The binder covered a surface built mostly from loops, where aromatic rings and a proline lay beside a polar stretch rich in aspartate, serine, threonine and asparagine. That surface belongs to an FHA domain-containing protein from Pycnococcus provasolii, and the sequence shown may be just one domain of it. All structures and binding effects described here were computed, and none was measured.

Target sequence: MISSTRCGFPSKNNVAAHPRRLCRPRLTLEKAASARCLRTSALRLIPSGSGDCGHLYDDPSECPTLPDIITLPDAGTSLLVGREVDGEGCIALPTVSGVHARVDVSGNGGVTVTDLDSTNGTYVENDTCDANRPTPLQVGKTVTFGDPFLAKFTLVDDSE

Starting binder, a 71-residue minibinder: DFEAFLEELFAIYRERGFPYFLAYLQSPRFRERIRRMSPEERRRFLERLRRLSPRFNPRQLRRILEILEAQ

Computed backbone of the complex, before any changes:
């Protein structure tokens, strides 16, 4: 009874302070989130930037791929977006702030984007969002999280 | 040369808007050119920027100045 089999679990006291904070979607969590997001929500942010990376790198072979599609959460909920955000809102780009913005889906399916005082700003179409103020985002319009080449997305509603 | 650089950069703002202007200002090509600006060229760049400043909010101006000072 006393000999605990502590196989496989790490010591929490040593590393509880900070996991790596990499914006990598957890495979298990992402799969679960994707499965739940199939319920009726079809609001997605589709990467629509050009993919040009000359603003970051001289060597095109160092160019990152465009981010994954971001599936928005159910009505009445919110999603954090950023370089250090875990899960669906992760955008692993140096031009994106660690916690860059929040996307809110209202009860009636309307979408707003709130810039969280990001370094490079958040833009709807090409208009700068005021920090900490919700800005409406309409289906078919773009939102940019800092980087108009690599982190521009178009809101799509596939439920129709 | 420098006049062409200014026109190219500010044409990006005029044609594509602030997010593209800010991104090009940070790119290796423009950063290198900004780093090499003479005091006279810097004065002319800042004068051109100042004429546009009523179109920028204080947050945008702060970010532009931060980028210029980092060079």

At the outset, the binder's second helix lay across the target's Tyr123, Pro148 and Phe149, while its fifth helix faced the polar stretch. Each step made one or more swaps in the parent, meaning the best design so far, and was judged against it.

The first step applied Y20H, which was predicted to weaken contact with the target. The binder's Tyr20, in the second helix, had rested against the target's Pro148 and Phe149 and hydrogen-bonded to Lys152. Histidine kept the ring contacts but lost the bond, probably because it reaches less far than the tyrosine hydroxyl. The parent stayed.

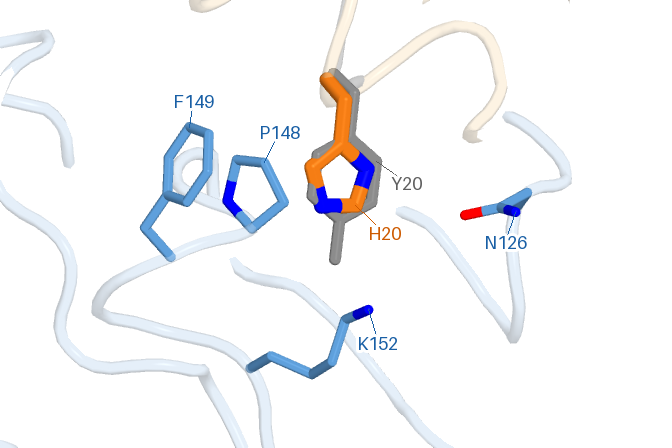
Y20H beside the target's Pro148, Phe149 and Lys152, with the old side chain in gray, the new one in orange and target residues in blue. In every panel, a dashed line is a polar contact in that particular model; the discussion ignores those that don't recur across predictions.

With Y24M, predicted affinity increased. One turn further along the same helix, the binder's Tyr24 had touched the target's Phe149, and methionine did likewise. The contacts therefore did not explain the gain, although a flexible, nonpolar chain may settle against that ring more easily than a rigid tyrosine. This design became the parent.

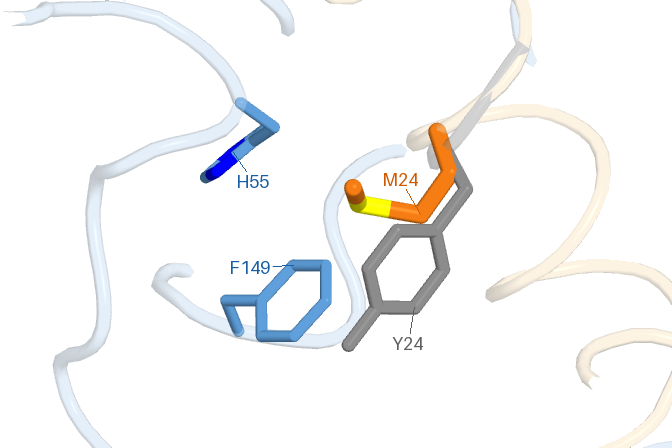
Y24M near the target's His55 and Phe149.

Pairing L22P with Q26M gave a large predicted regression. In the parent's second helix, Leu22 leaned on the target's Asn120 and Gln26 hydrogen-bonded to it. The variant could not be placed reliably on the target. Proline tends to break a helix and methionine lacks glutamine's polar amide, so either could have been responsible. Both were dropped.

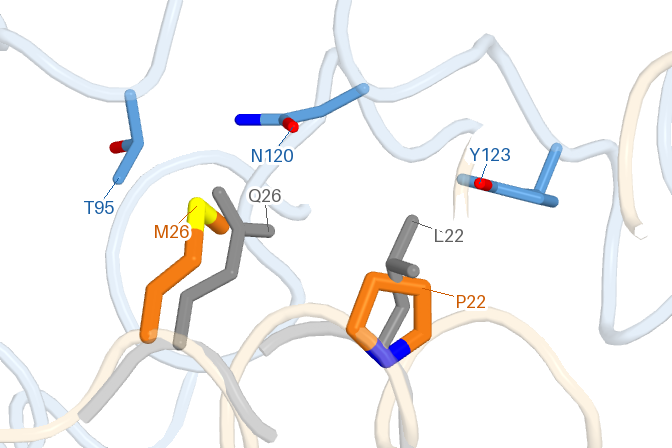
L22P and Q26M with the target's Thr95, Asn120 and Tyr123.

When Y20D and A23E were applied together, binding was expected to weaken sharply. The binder's Tyr20 and Ala23 had both met the target's Pro148 and Phe149, and without them no dependable binding arrangement emerged. Carboxylates are costly to bury against nonpolar rings, which may explain the result, though the two swaps were not separated. Neither was kept.

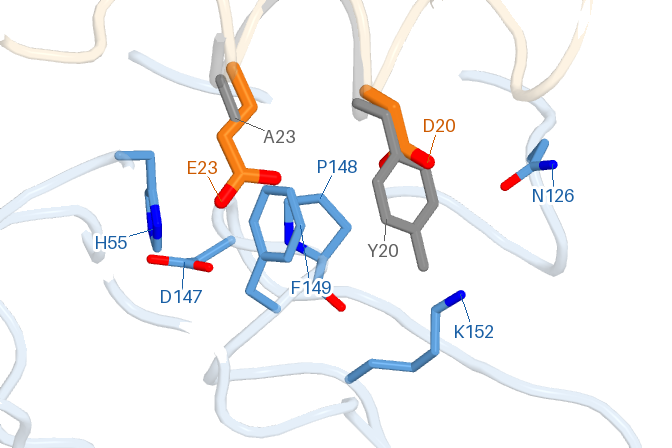
Y20D and A23E, with the variant laid onto the earlier design's pose, near the target's Pro148, Phe149 and Lys152.

Y20H came up again, now alongside Met24, and computed affinity decreased. As before, histidine stayed against the target's Pro148 and Phe149 but gave up the hydrogen bond to Lys152. Seeing the same loss in two backgrounds strengthened the case that the bond mattered, and Tyr20 remained.

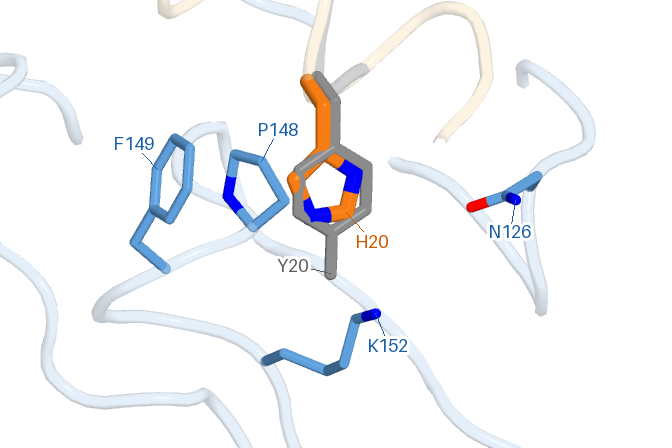
Y20H with the target's Asn126, Pro148, Phe149 and Lys152.

The combination of Q26R and R59E was modelled as a major setback. The binder's Gln26 had bonded to the target's Asn120, while Arg59, in the fifth helix, had formed a salt bridge with Asp115 and hydrogen bonds to the backbone of Ser118 and Cys129. The variant's position on the target was uncertain. Glutamate would face a like charge and could not donate those bonds, but Q26R may also have contributed. The pair was discarded.

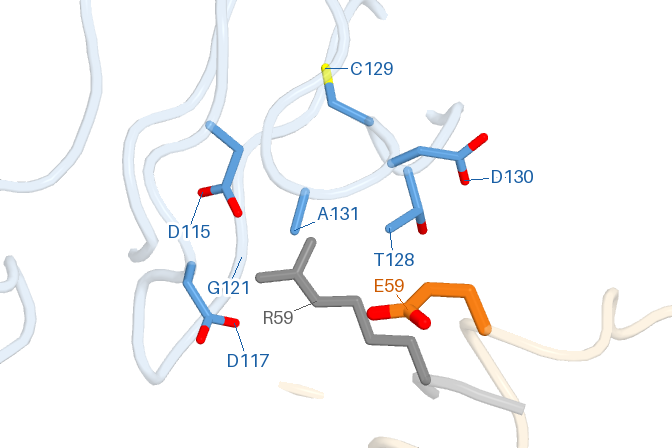
R59E among the target's Asp115, Asp117, Thr128 and Cys129.

The next step applied R59I alone, and the predicted hold on the target weakened greatly. Isoleucine made no lasting contact where the binder's arginine had engaged the target's Asp115, Ser118 and Cys129. Since even an uncharged replacement fared badly, the site seemed to need arginine's reach, positive charge and hydrogen-bond donors. Arg59 was retained.

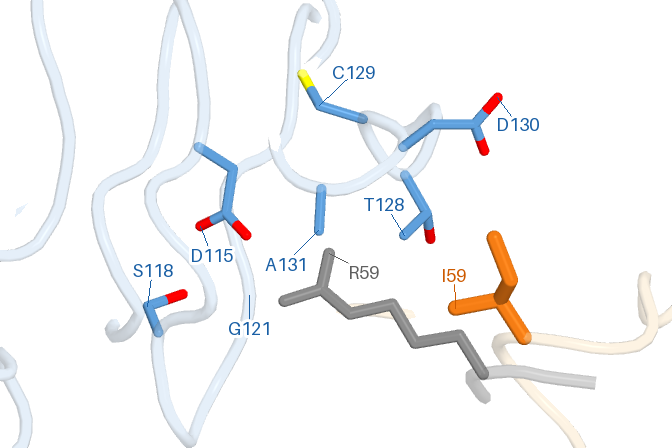
R59I beside the target's Asp115, Ser118 and Cys129.

As a result of A23Q and S27N, predicted affinity fell steeply. Gln23 kept alanine's contacts with the target's Pro148 and Phe149, reached His55 and bonded to the backbone of Gly146. Asn27, in the loop after the second helix, stayed beside the target's His55 and added a bond to the backbone of Gly54. Elsewhere, however, the binder's Gln26 lost its bond to Asn120 and its Pro28 left Leu56. The larger side chains may have nudged the binder out of place, a reminder that new hydrogen bonds can come at a cost. The parent was unchanged.

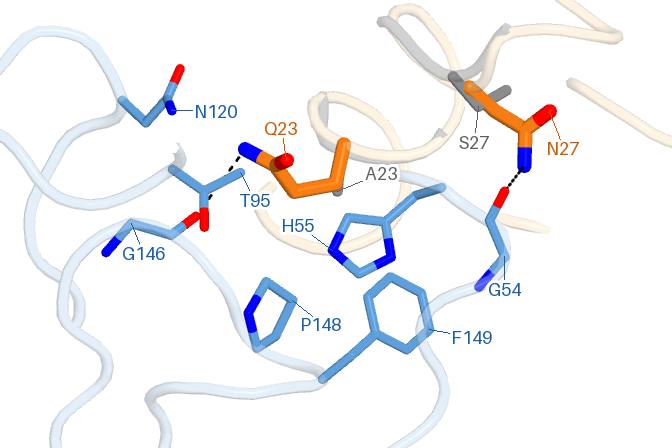
A23Q and S27N near the target's Gly54, His55, Gly146, Pro148 and Phe149.

Y20I ranked far below the parent in predicted binding. No trustworthy model of the complex was obtained. Isoleucine offers neither a flat ring for the target's Pro148 and Phe149 nor a hydroxyl for Lys152. The milder loss with histidine suggested that the ring and the hydroxyl each contributed, and tyrosine stayed.

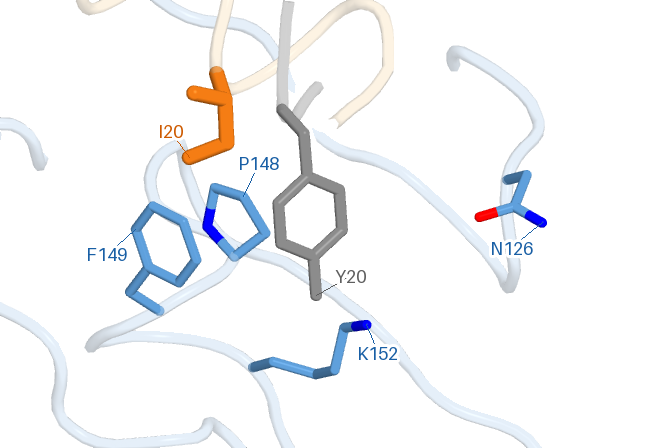
Y20I with the target's Pro148, Phe149 and Lys152.

When F18Y was applied, binding was expected to persist about unchanged. The binder's Phe18, early in the second helix, lay against the target's Tyr123, and tyrosine did the same. The ring apparently did the work, with the added hydroxyl finding no partner. The parent kept Phe18.

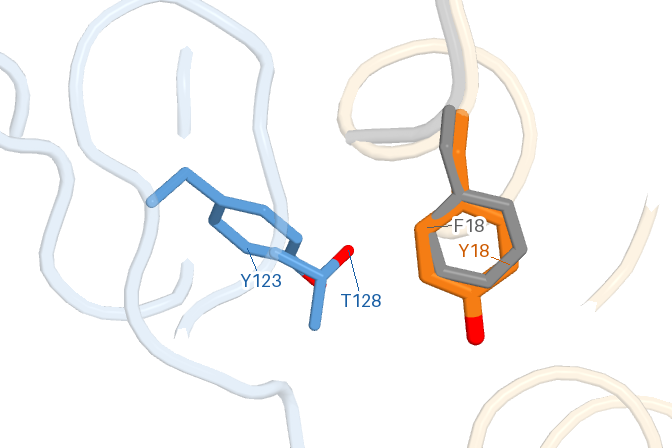
F18Y next to the target's Tyr123 and Thr128.

With E32R and P58A together, computed affinity rose. Glu32, in the binder's third helix, had made no stable contact, whereas Arg32 formed a salt bridge with the target's Asp58. The binder's own position 58, in the fifth helix, had no regular partner as either proline or alanine. The binder's Pro28 also gained contact with the target's Tyr57. Turning a like charge into a complementary one was a plausible cause, but alanine might have steadied its helix, and neither swap was tested alone. Both entered the new parent.

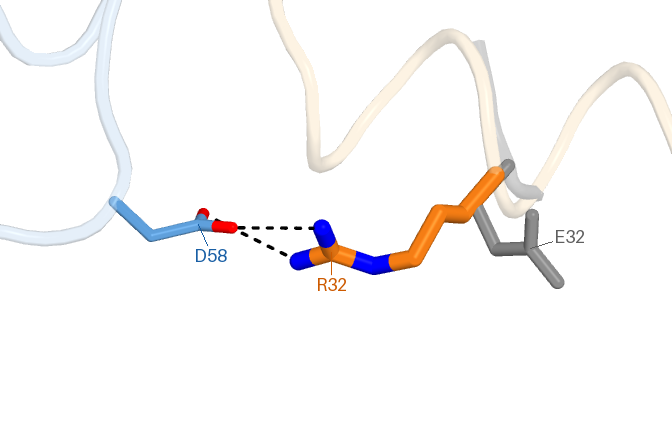
E32R and the target's Asp58.

E47R was predicted to be about level with the parent. This position in the binder's fourth helix made no persistent contact with the target before or after. Reversing a charge seemed to achieve little without a partner nearby, and the swap was not carried forward.

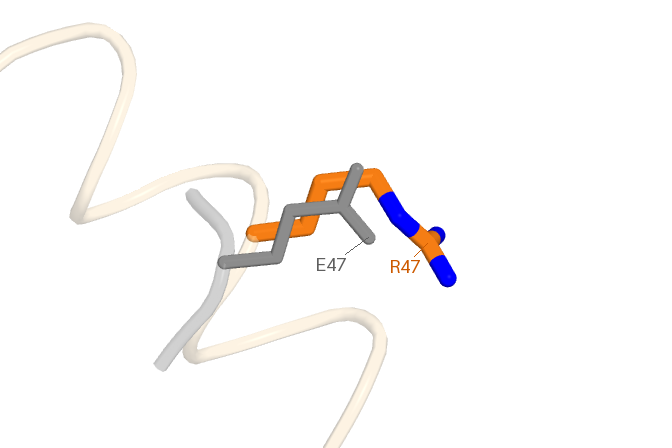
E47R, with no target residue close enough to be drawn.

After Q71N, the modelled grip on the target was essentially the same. The swap shortened an amide side chain at the binder's C-terminus, where neither version engaged the target. Gln71 was left in place.

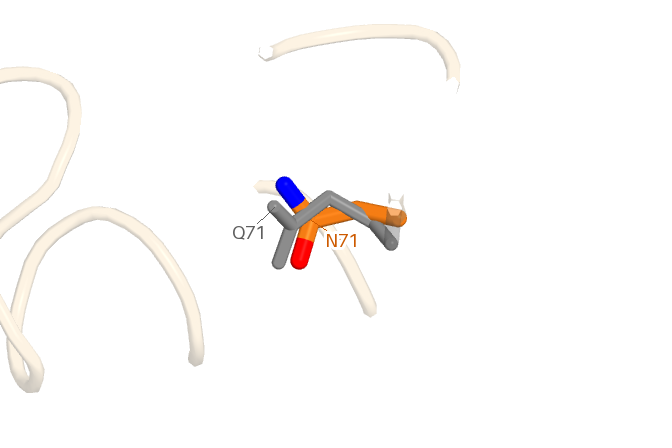
Q71N, with no target residue near enough to appear.

P19V and M24E together lowered predicted affinity severely. The binder's Pro19 had nestled against the target's Tyr123, Asn126 and Pro148, and in this parent Met24 touched His55 as well as Phe149. The variant had no convincing placement. Valine may have fitted poorly where proline's compact ring sat, and glutamate put a charge at a largely nonpolar contact, but their effects could not be told apart. Neither was adopted.

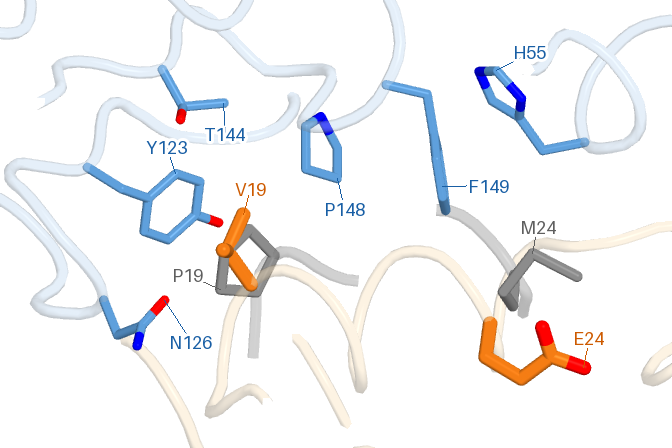
P19V and M24E with the target's His55, Tyr123, Asn126, Pro148 and Phe149.

The binder carrying F18V and Q26L came out far behind the parent in the prediction. Val18 only grazed the target's Tyr123, Asn126 and Thr128, and Leu26 merely brushed Asn120, unable to hydrogen-bond as glutamine had. The binder's Leu22 and Pro28 lost contact with Asn120 and Tyr57, respectively, and its Arg59 lost the salt bridge to Asp115. New bonds from Arg59 to the target's Asp117 backbone and from Gln60 to Tyr123 did not compensate. Such scattered changes suggested that the binder had shifted, and the pair was set aside.

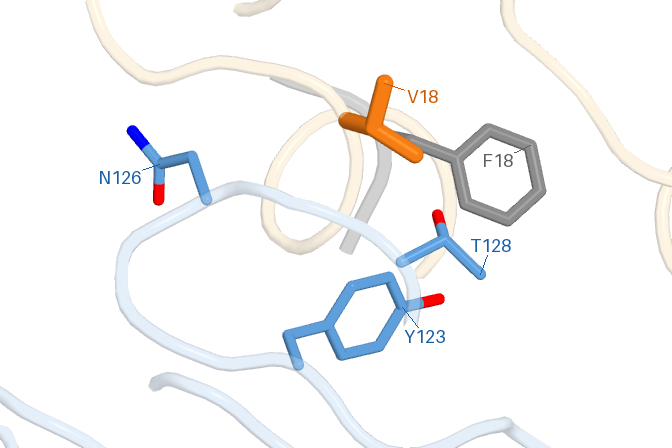
F18V near the target's Tyr123, Asn126 and Thr128.

When R63L was applied, the interaction was predicted to weaken drastically. Arg63, in the binder's fifth helix, had lain along the target's Thr119 and hydrogen-bonded to its backbone and to Asn120. Leucine only rested against Asn120. The binder's Arg62 gained a salt bridge with the target's Asp117, but this apparently could not replace the lost bonds, so Arg63 stayed.

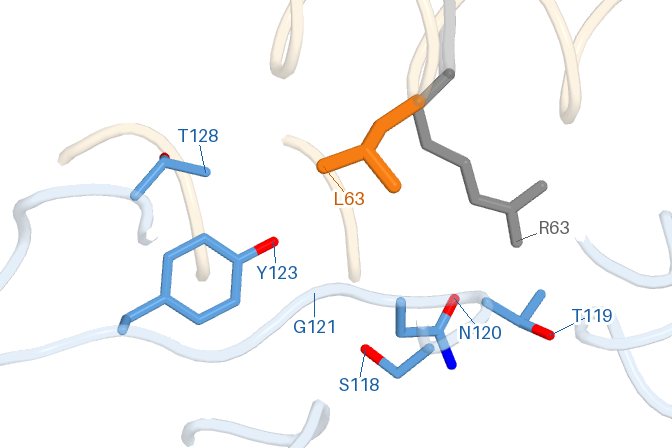
R63L, with the old binder laid onto the new pose, beside the target's Ser118, Thr119 and Asn120.

As a result of F18Y and M24Y, expected affinity dropped markedly. The binder's Tyr18 still met the target's Tyr123, while Tyr24 kept Phe149 but lacked methionine's contact with His55. F18Y alone had been neutral in an earlier parent and Y24M alone had helped, so the return to tyrosine at 24 was the likelier cause. The parent stood.

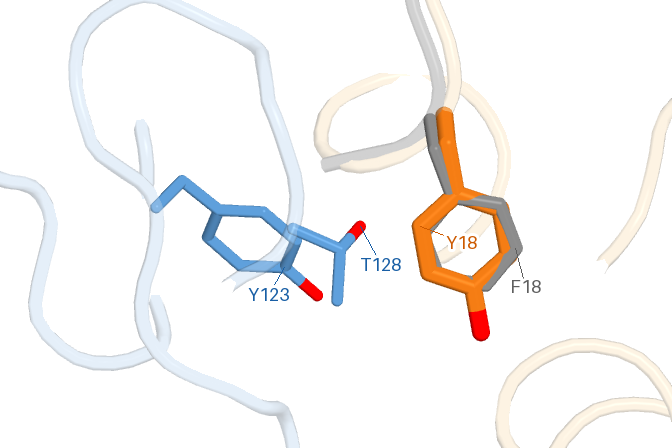
F18Y with the target's Tyr123 and Thr128.

The best design overall carried Y24M, E32R and P58A. It was predicted to bind far better than the starting binder, with a confidently modelled interface.

Its sequence: DFEAFLEELFAIYRERGFPYFLAMLQSPRFRRRIRRMSPEERRRFLERLRRLSPRFNARQLRRILEILEAQ

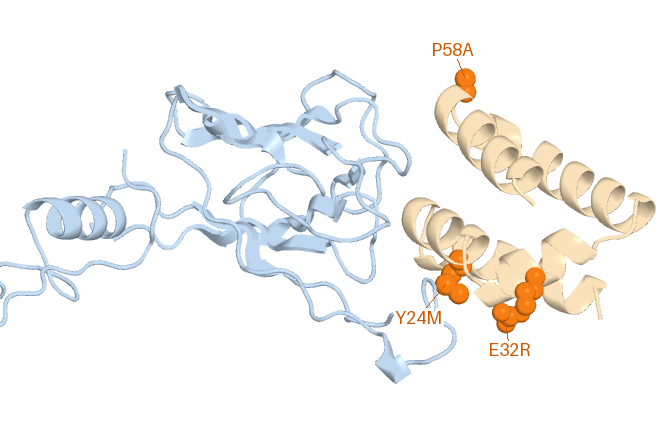
The whole final complex, with the target in pale blue, the binder in pale orange and side chains that differ from the start as orange spheres.

On the target's nonpolar patch, the predictions favored tyrosine at binder position 20, covering Pro148 and Phe149 while reaching Lys152, and methionine at 24, against His55 and Phe149. Either phenylalanine or tyrosine at 18 suited the target's Tyr123. The binder's Pro19, Leu22, Ala23, Gln26 and Ser27 also looked worth keeping, although they were only ever changed in pairs of swaps.

On the polar side, the predictions favored long, positively charged hydrogen-bond donors: the binder's Arg59 for the target's Asp115, Asp117 and nearby backbone, and Arg63 for Thr119 and Asn120. Arg32 opposite the target's Asp58 was favored in company with the binder's Ala58. The models argued against nonpolar replacements for Arg59 and Arg63 and, less directly, against acidic residues on the nonpolar patch, proline within the second helix and extra bulk at 23 and 27. Swaps at binder positions 47 and 71, away from the target, offered no predicted gain.